The binder covered a largely hydrophobic stretch of helices, together with the neighboring loops, on a glycosyltransferase family 8 protein from Thermothielavioides terrestris. All structures and outcomes here were predictions, with no experimental measurements behind them.

Target sequence: MPRAYWLYPQEKKLASHIVLLQPSATEFARVMDAVRDAAPGDYDMEILNRLYGDSALVLPHRPYALLTREYFREPWNHSHYLGSDREQWDPVAVYSEAKYLHFSDWPMPKPWLPADEELRLQVQPKCYVNDGGVESCAERELWNGWRNEFKERRKRVCGTGT

Starting minibinder, 70 residues: SNTAEVDDGGVAIRSPDRSSLLVFTPDAVAQVLLDDVNFDEDRDVDALLPVVDESGRVVLRPVTIRIRKR

Computed backbone of the complex, before any changes:
């Protein structure tokens, strides 16, 4: 399980976006007990952290826990993700090194759900003016590209069903 | 509740945005993406769980996830 970098170090929770488990009757029984004992506000991440938070292999977050929401942050505000105040944010390089991308774009729905074009235009990542006075929209272009690619791949795999 | 019964004796655990379920059975762990986020009414969701058979092949096992209003 990768580190939930957006909560670290205040919270040492692991992200439930990618989990590698071997199913067994013993592990299933542990899951059923944890579900029985779950609080009303517990979701999948809380339950998995209770079961495995202290025992799981912690994966690095840059390859395995990049959130799409990271691309909504100001260009100077990525030190949590980068692990440094000195590394410059490069949205193209960060995406190219990532092996897994998790869609987390509230109020925008997940890419497998319907969404209004008006909402997308309202909430998409901002553009920023660079030192040369030229508007840079790299985050917006990448983000829109990811959502379009997800929809196109889903259509290819599942067909054009409604 | 953030959990639902699976007809094969498993459990499904809701994501915070209600767009997916994490499903556990004795022999499978899978994420099921939901086309409808309505959990305020009783409904059944049919899904195909990827299960590794005894020969090491991935097969799709049909299950019904029972979402029940509280």
């Amino acid at each position: 399980m990768p580190r939930a970098y957006w909560l670290y170090p205040q919270e040492k929770k692991l992200a439930s976006h990618i989990v590698l488990l071997q199913p067994s009757a013993t592990e299933f029984a542990r899951v059923m007990d944890a579900v029985r004992d779950a609080a009303p506000g517990d979701y999948d991440m809380e339950i998995l952290n209770r079961l495995y938070g202290d025992s799981a292999l912690v994966l690095p977050h840059r390859p395995y826990a990049l959130l799409t929401r990271e691309y909504f942050r100001e260009p100077w505000n990525h030190s949590h993700y980068l692990g440094s105040d000195r590394e410059q944010w490069d949205p193209v390089a960060v995406y190219s090194e990532a092996k897994y991308l998790h869609f987390s774009d509230w109020p925008m729905p997940k890419p497998w759900l319907p969404a209004d074009e008006e909402l997308r235009l309202q909430v998409q990542p901002k553009c920023y003016v660079n030192d040369g006075g030229v508007e840079s929209c790299a985050e917006r272009e990448l983000w829109n590209g990811w959502r379009n690619e997800f929809k196109e791949r889903r259509k290819r795999v599942c067909g054009t069903g409604t | 509740s953030n959990t639902a019964e699976v007809d094969d004796g498993g459990v499904a655990i809701r994501s915070p945005d209600r767009s997916s379920l994490l499903v556990f059975t004795p022999d499978a762990v899978a994420q099921v993406l939901l086309d409808d986020v309505n959990f305020d009414e009783d409904r059944d969701v049919d899904a195909l769980l990827p299960v590794v058979d005894e020969s090491g092949r991935v097969v799709l096992r049909p299950v019904t996830i029972r979402i029940r209003k509280r």

The binder laid its strands across target F28, V31, M32, V35, I47 and L48, while its loops reached target Y43, K110 and W112. In each round, a script made swaps in the parent sequence, meaning the best binder so far.

## Round 1

The first swaps were I13K, L22Y, P26W and A28V. On the binder's strands, I13 had packed against target V35, Y43, D44 and I47, and L22 against target D44 and L48. In a binder loop, P26 had rested on target F28, and A28 had grazed target P23.

The variant ranked far lower and could not be placed confidently. Burying a lysine among hydrophobic residues was one plausible cause, and crowding by the new rings another.

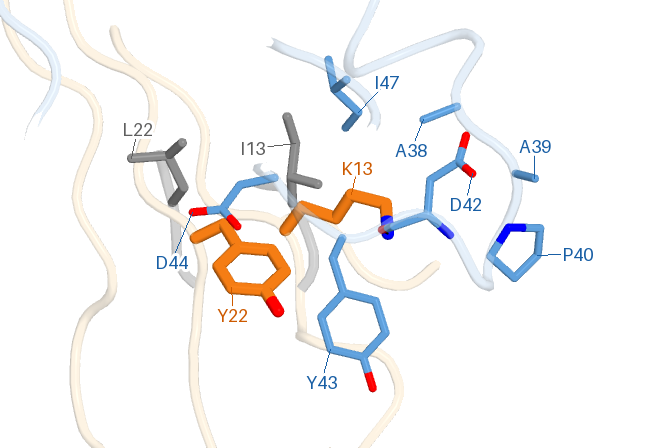
Binder swaps I13K and L22Y, with old side chains in gray and new in orange, near target Y43, D44 and I47 in blue. The close-ups each come from a single predicted structure, whose polar contacts are dashed; the text follows the consensus of the predictions, so the two can differ.

## Round 2

N2I, S15Y, S19Y and D27Y all fell in loops. Binder N2 had hydrogen-bonded to the backbone of target P40 and D42, and binder S19 had made a backbone hydrogen bond to target W112. The other two had only skimmed the surface.

The calculation strongly disfavored the set. No reliable pose emerged, perhaps because three tyrosines were too bulky there.

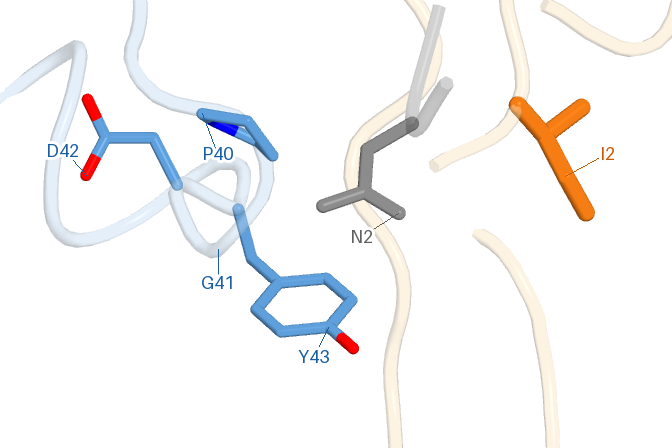
Binder swap N2I, overlaid on the parent's pose, near target P40, D42 and Y43.

## Round 3

N2I returned with L22M and L33Q, at strand positions that had touched target D44 and L48, and target W112, respectively.

The ranking hardly moved, and the parent sequence stayed. Binder I2 lay against target D42 and Y43 without the hydrogen bonds, M22 kept only target D44, and Q33 still met target W112. New contacts, including binder F24 reaching target L48, may have compensated.

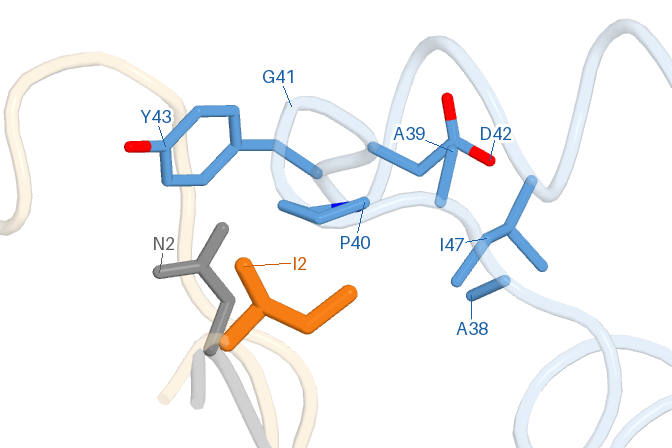
Binder swap N2I beside target P40, D42 and Y43.

## Round 4

G9W, S19M, P26F and L33W enlarged four residues. Binder S19 and L33 had leaned on target W112, while binder P26 and, faintly, G9 had touched target F28.

This combination ranked much lower. Without a dependable pose, overcrowding around those two target rings remained a guess.

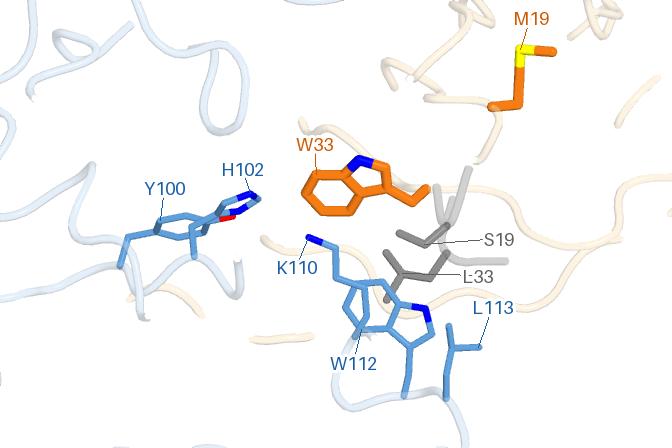
Binder swaps L33W and S19M near target K110, W112 and L113.

## Round 5

Next came V11Y, S19M and T25I. Binder V11, on the second strand, had sat against target M32 and V35; S19 had contacted target W112, and T25 had brushed target F28.

The result was heavily disfavored, with no convincing placement. Possibly tyrosine did not fit where valine had met the helix.

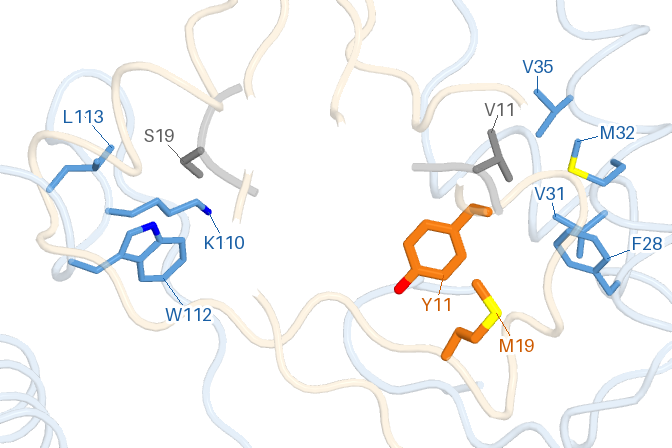
Binder swaps V11Y and S19M, overlaid on the parent's pose, with target M32, V35 and W112.

## Round 6

I13Y, F24Q, P26D and L34G were tried together. Binder I13 had covered the patch around target I47, and F24, on the third strand, had contacted target L21, F28 and V31. Binder P26 had shared target F28, while L34 was peripheral.

The design ranked far below its parent and lacked a trustworthy pose. Polar replacements probably stripped hydrophobic cover from target F28, though no swap was isolated.

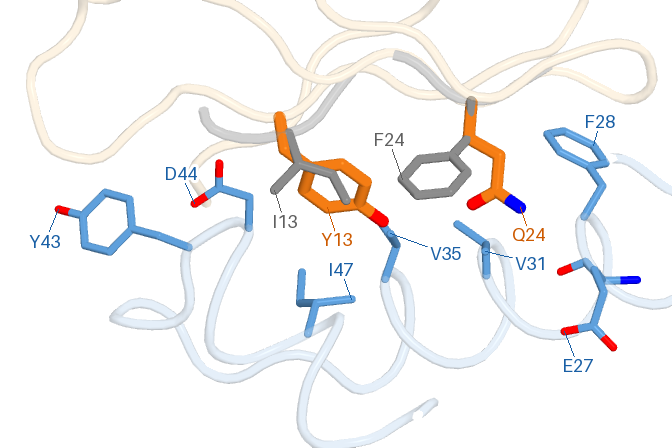
Binder swaps I13Y and F24Q, overlaid on the parent's pose, with target F28, V31 and I47.

## Round 7

N2V alone replaced the asparagine that had hydrogen-bonded to target P40 and D42.

The calculation was essentially indifferent, and the swap was not kept. Valine touched only target Y43, and the salt bridge from binder D17 to target K110 also disappeared, suggesting that these polar contacts were dispensable.

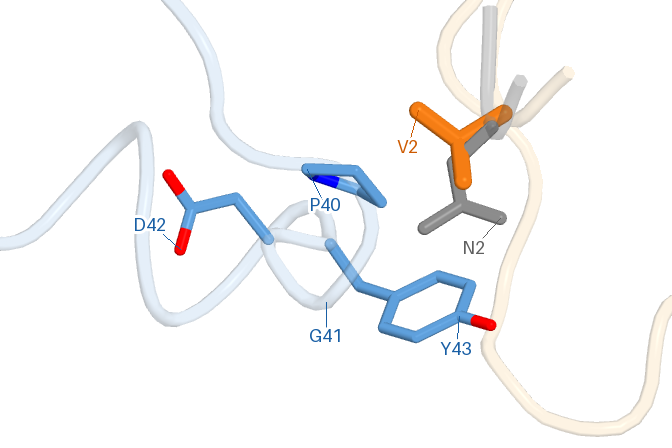
Binder swap N2V near target P40, D42 and Y43.

## Round 8

This round combined P16A, V29T and V37T. Binder P16 had rested on target Y43 and V29 on target L21, while V37 had just reached target L113.

The variant ranked about level, leaving the parent sequence in place. Alanine retained target Y43, whereas threonine nearly lost target L21, apparently at little cost.

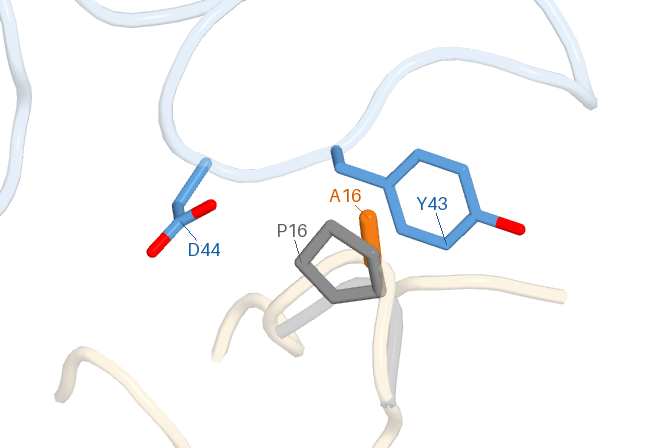
Binder swap P16A beside target Y43 and D44.

## Round 9

The swaps were R14F, S15N and P26K. Binder R14 and S15, where the second strand became a loop, had only grazed target Y43 and D44; P26 had lain on target F28.

The calculation strongly favored this trio, which became the parent sequence. Binder F14 formed a backbone-to-backbone hydrogen bond with target D44, N15 remained marginal, and K26 still packed against target F28. Binder D17 lost its salt bridge. Since the new bond involved no side chain, the strand may have settled better, but no single swap could be credited.

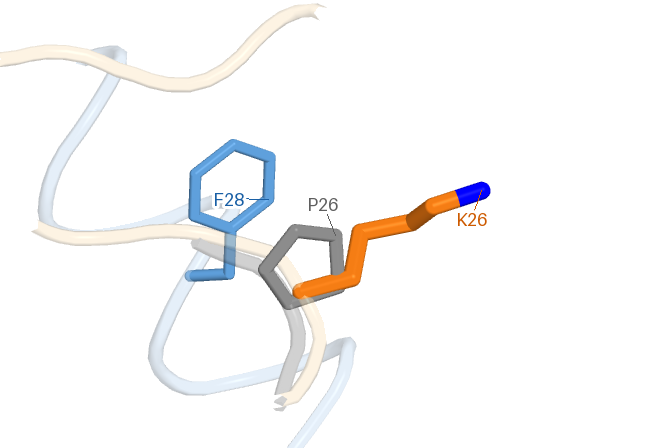
Binder swap P26K beside target F28.

## Round 10

V29F changed a fourth-strand valine that had touched target L21.

It ranked higher and was carried forward. The phenylalanine spanned target V19 as well as L21, so the gain likely came from covering more hydrophobic surface. That also fitted the earlier tolerance of threonine, if valine's limited contact had been worth little.

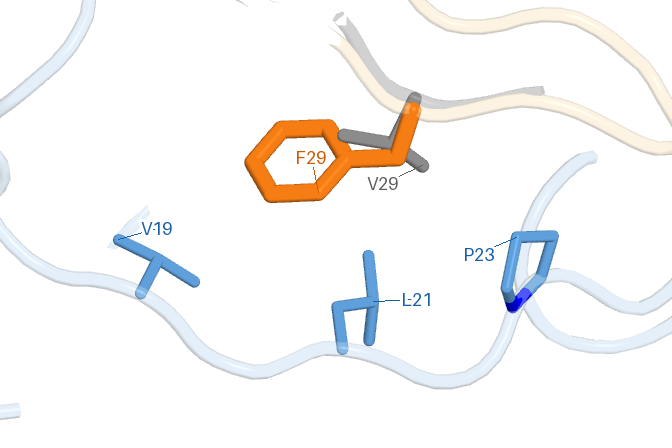
Binder swap V29F with target V19, L21 and P23.

## Round 11

S19D altered the loop serine that lay against target K110 and W112, with a backbone hydrogen bond to the latter.

The rank was much the same, so serine stayed. Aspartate preserved those contacts, and both binder D19 and D17 formed salt bridges with target K110. The cost of shedding water may have offset that attraction.

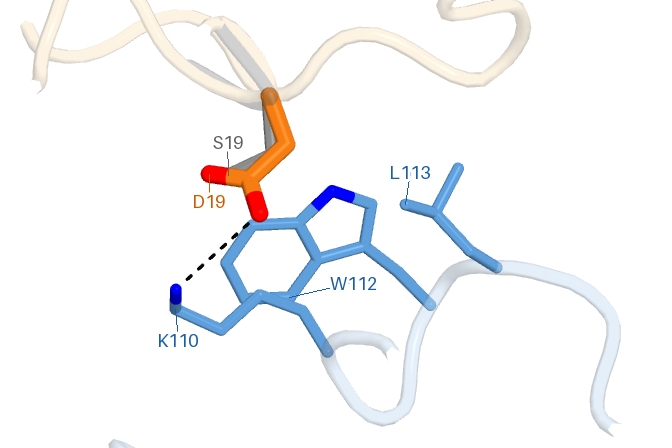
Binder swap S19D near target K110 and W112.

## Round 12

N2E, I13R, T25W and L34Y followed. Binder N2 had bonded to target P40 and D42, I13 had nestled against target V35 and I47, T25 had skimmed target F28, and L34 by now had a backbone hydrogen bond to target W112.

The set was sharply disfavored, its placement uncertain. As in round 1, a charge at binder position 13 was a reasonable suspect.

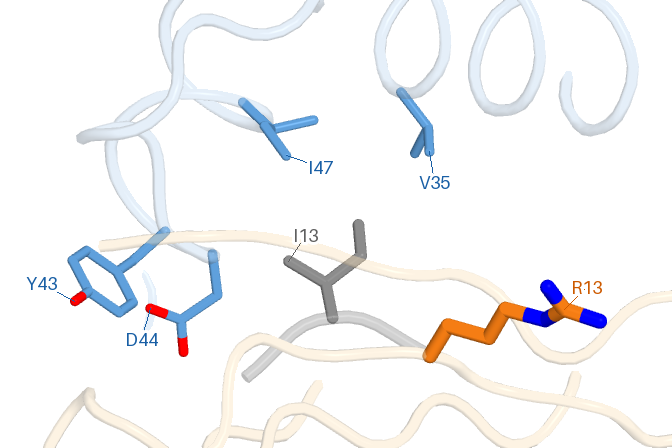
Binder swap I13R, overlaid on the parent's pose, near target V35, Y43 and I47.

## Round 13

V11A, D27K, F29V and V37D came together. Binder V11 had contacted target M32 and V35, F29 target V19 and L21, and V37 target L113; D27 had scarcely met target P23.

This design ranked far lower. The pose shifted: binder A11 kept its partners, but V29 lost target V19, D37 nearly left target L113, and K27 had no stable contact. Binder F24 also lost target L21 and F28, so eroded hydrophobic packing was the likely cause.

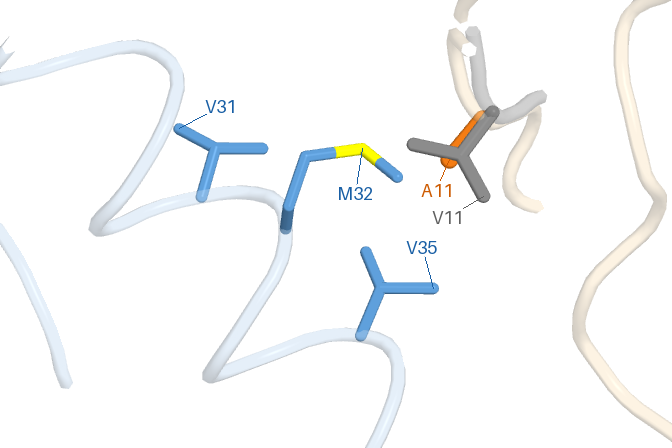
Binder swap V11A near target V31, M32 and V35.

## Round 14

N2Q, V11F and A28G changed, respectively, the residues bonding to target P40 and D42, lying on target M32 and V35, and brushing target P23.

The calculation disfavored them by a wide margin and found no credible pose. An aromatic ring at binder position 11 may again have been too large.

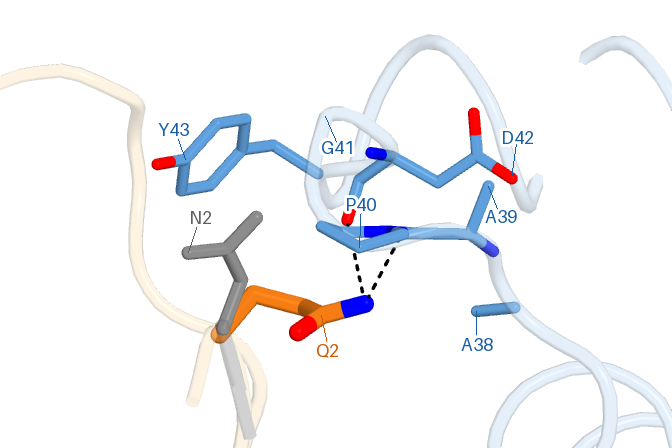
Binder swap N2Q near target P40, D42 and Y43.

## Round 15

Here the swaps were V11M, F24M, D27M and L33F. Binder V11 had met target M32 and V35, F24 target L21, F28 and V31, and L33 target W112; D27 was marginal.

The variant ranked much lower. Binder M11 and F33 kept their partners and M27 had no lasting contact, while M24 touched only target V31 and V35. Binder S19 lost its hydrogen bond, and F29 lost target V19. Removing the ring at position 24 plausibly loosened the interface.

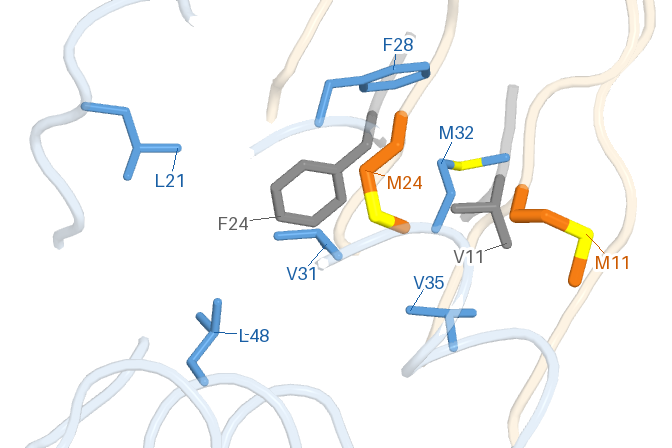
Binder swaps F24M and V11M among target L21, F28, V31 and V35.

## Round 16

P16K, D17W, S19D and N38S all lay in loops. Binder P16 had touched target Y43, D17 had grazed target K110, S19 had contacted target K110 and W112, and N38 had no consistent partner.

The calculation favored the set, and it was kept. Binder K16 retained target Y43, although I13 lost it; W17 reached target W106, D19 formed a salt bridge with target K110, and S38 stayed unengaged. Because S19D alone had been neutral, the new aromatic contact was an attractive but unproven explanation.

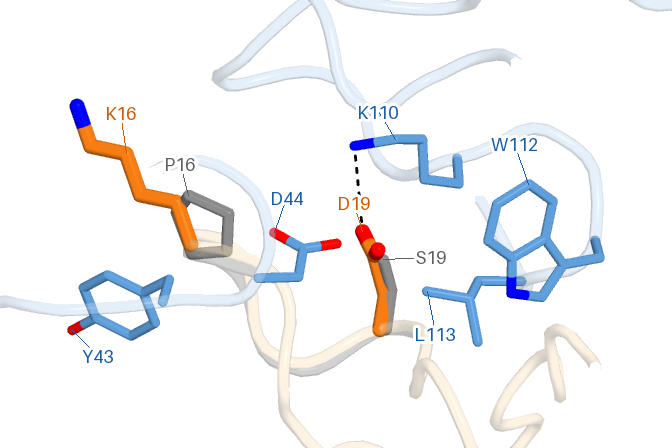
Binder swaps S19D and P16K with target Y43, K110 and W112.

## What the predictions favored

The best design carried R14F, S15N, P16K, D17W, S19D, P26K, V29F and N38S. It ranked far higher than the start, with a confidently predicted interface.

Final sequence: SNTAEVDDGGVAIFNKWRDSLLVFTKDAFAQVLLDDVSFDEDRDVDALLPVVDESGRVVLRPVTIRIRKR

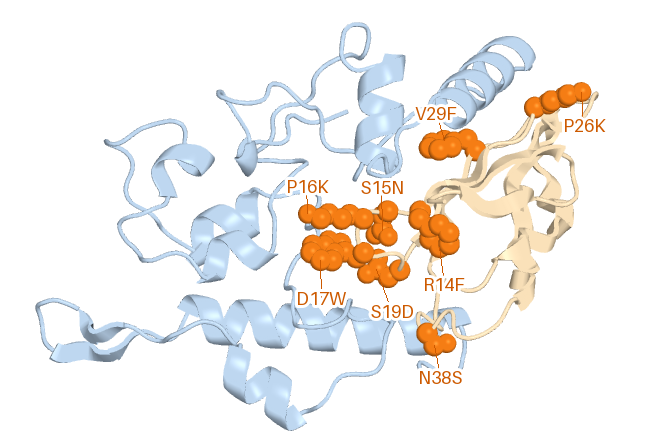
The final complex, with the target pale blue, the binder pale orange and side chains that differ from the start as orange spheres.

The predictions favored a hydrophobic strand face: compact V11 and I13 around target V35, aliphatic L22 on target L48, aromatic F24 over target L21, F28 and V31, and F29 extending to target V19. V29F was the only gain traced to a single swap.

Around that core, the preferred binder made backbone hydrogen bonds to target D44 through F14 and to target W112 through D19 and L34, and set a tryptophan against target W106. Binder positions 2 and 16 tolerated varied side chains, and salt bridges to target K110 brought no evident benefit alone.

The changes to avoid, all inferred from combined swaps, were charged or aromatic residues at binder position 13, resizing V11, losing the ring of F24, and adding several bulky residues where the surfaces already met.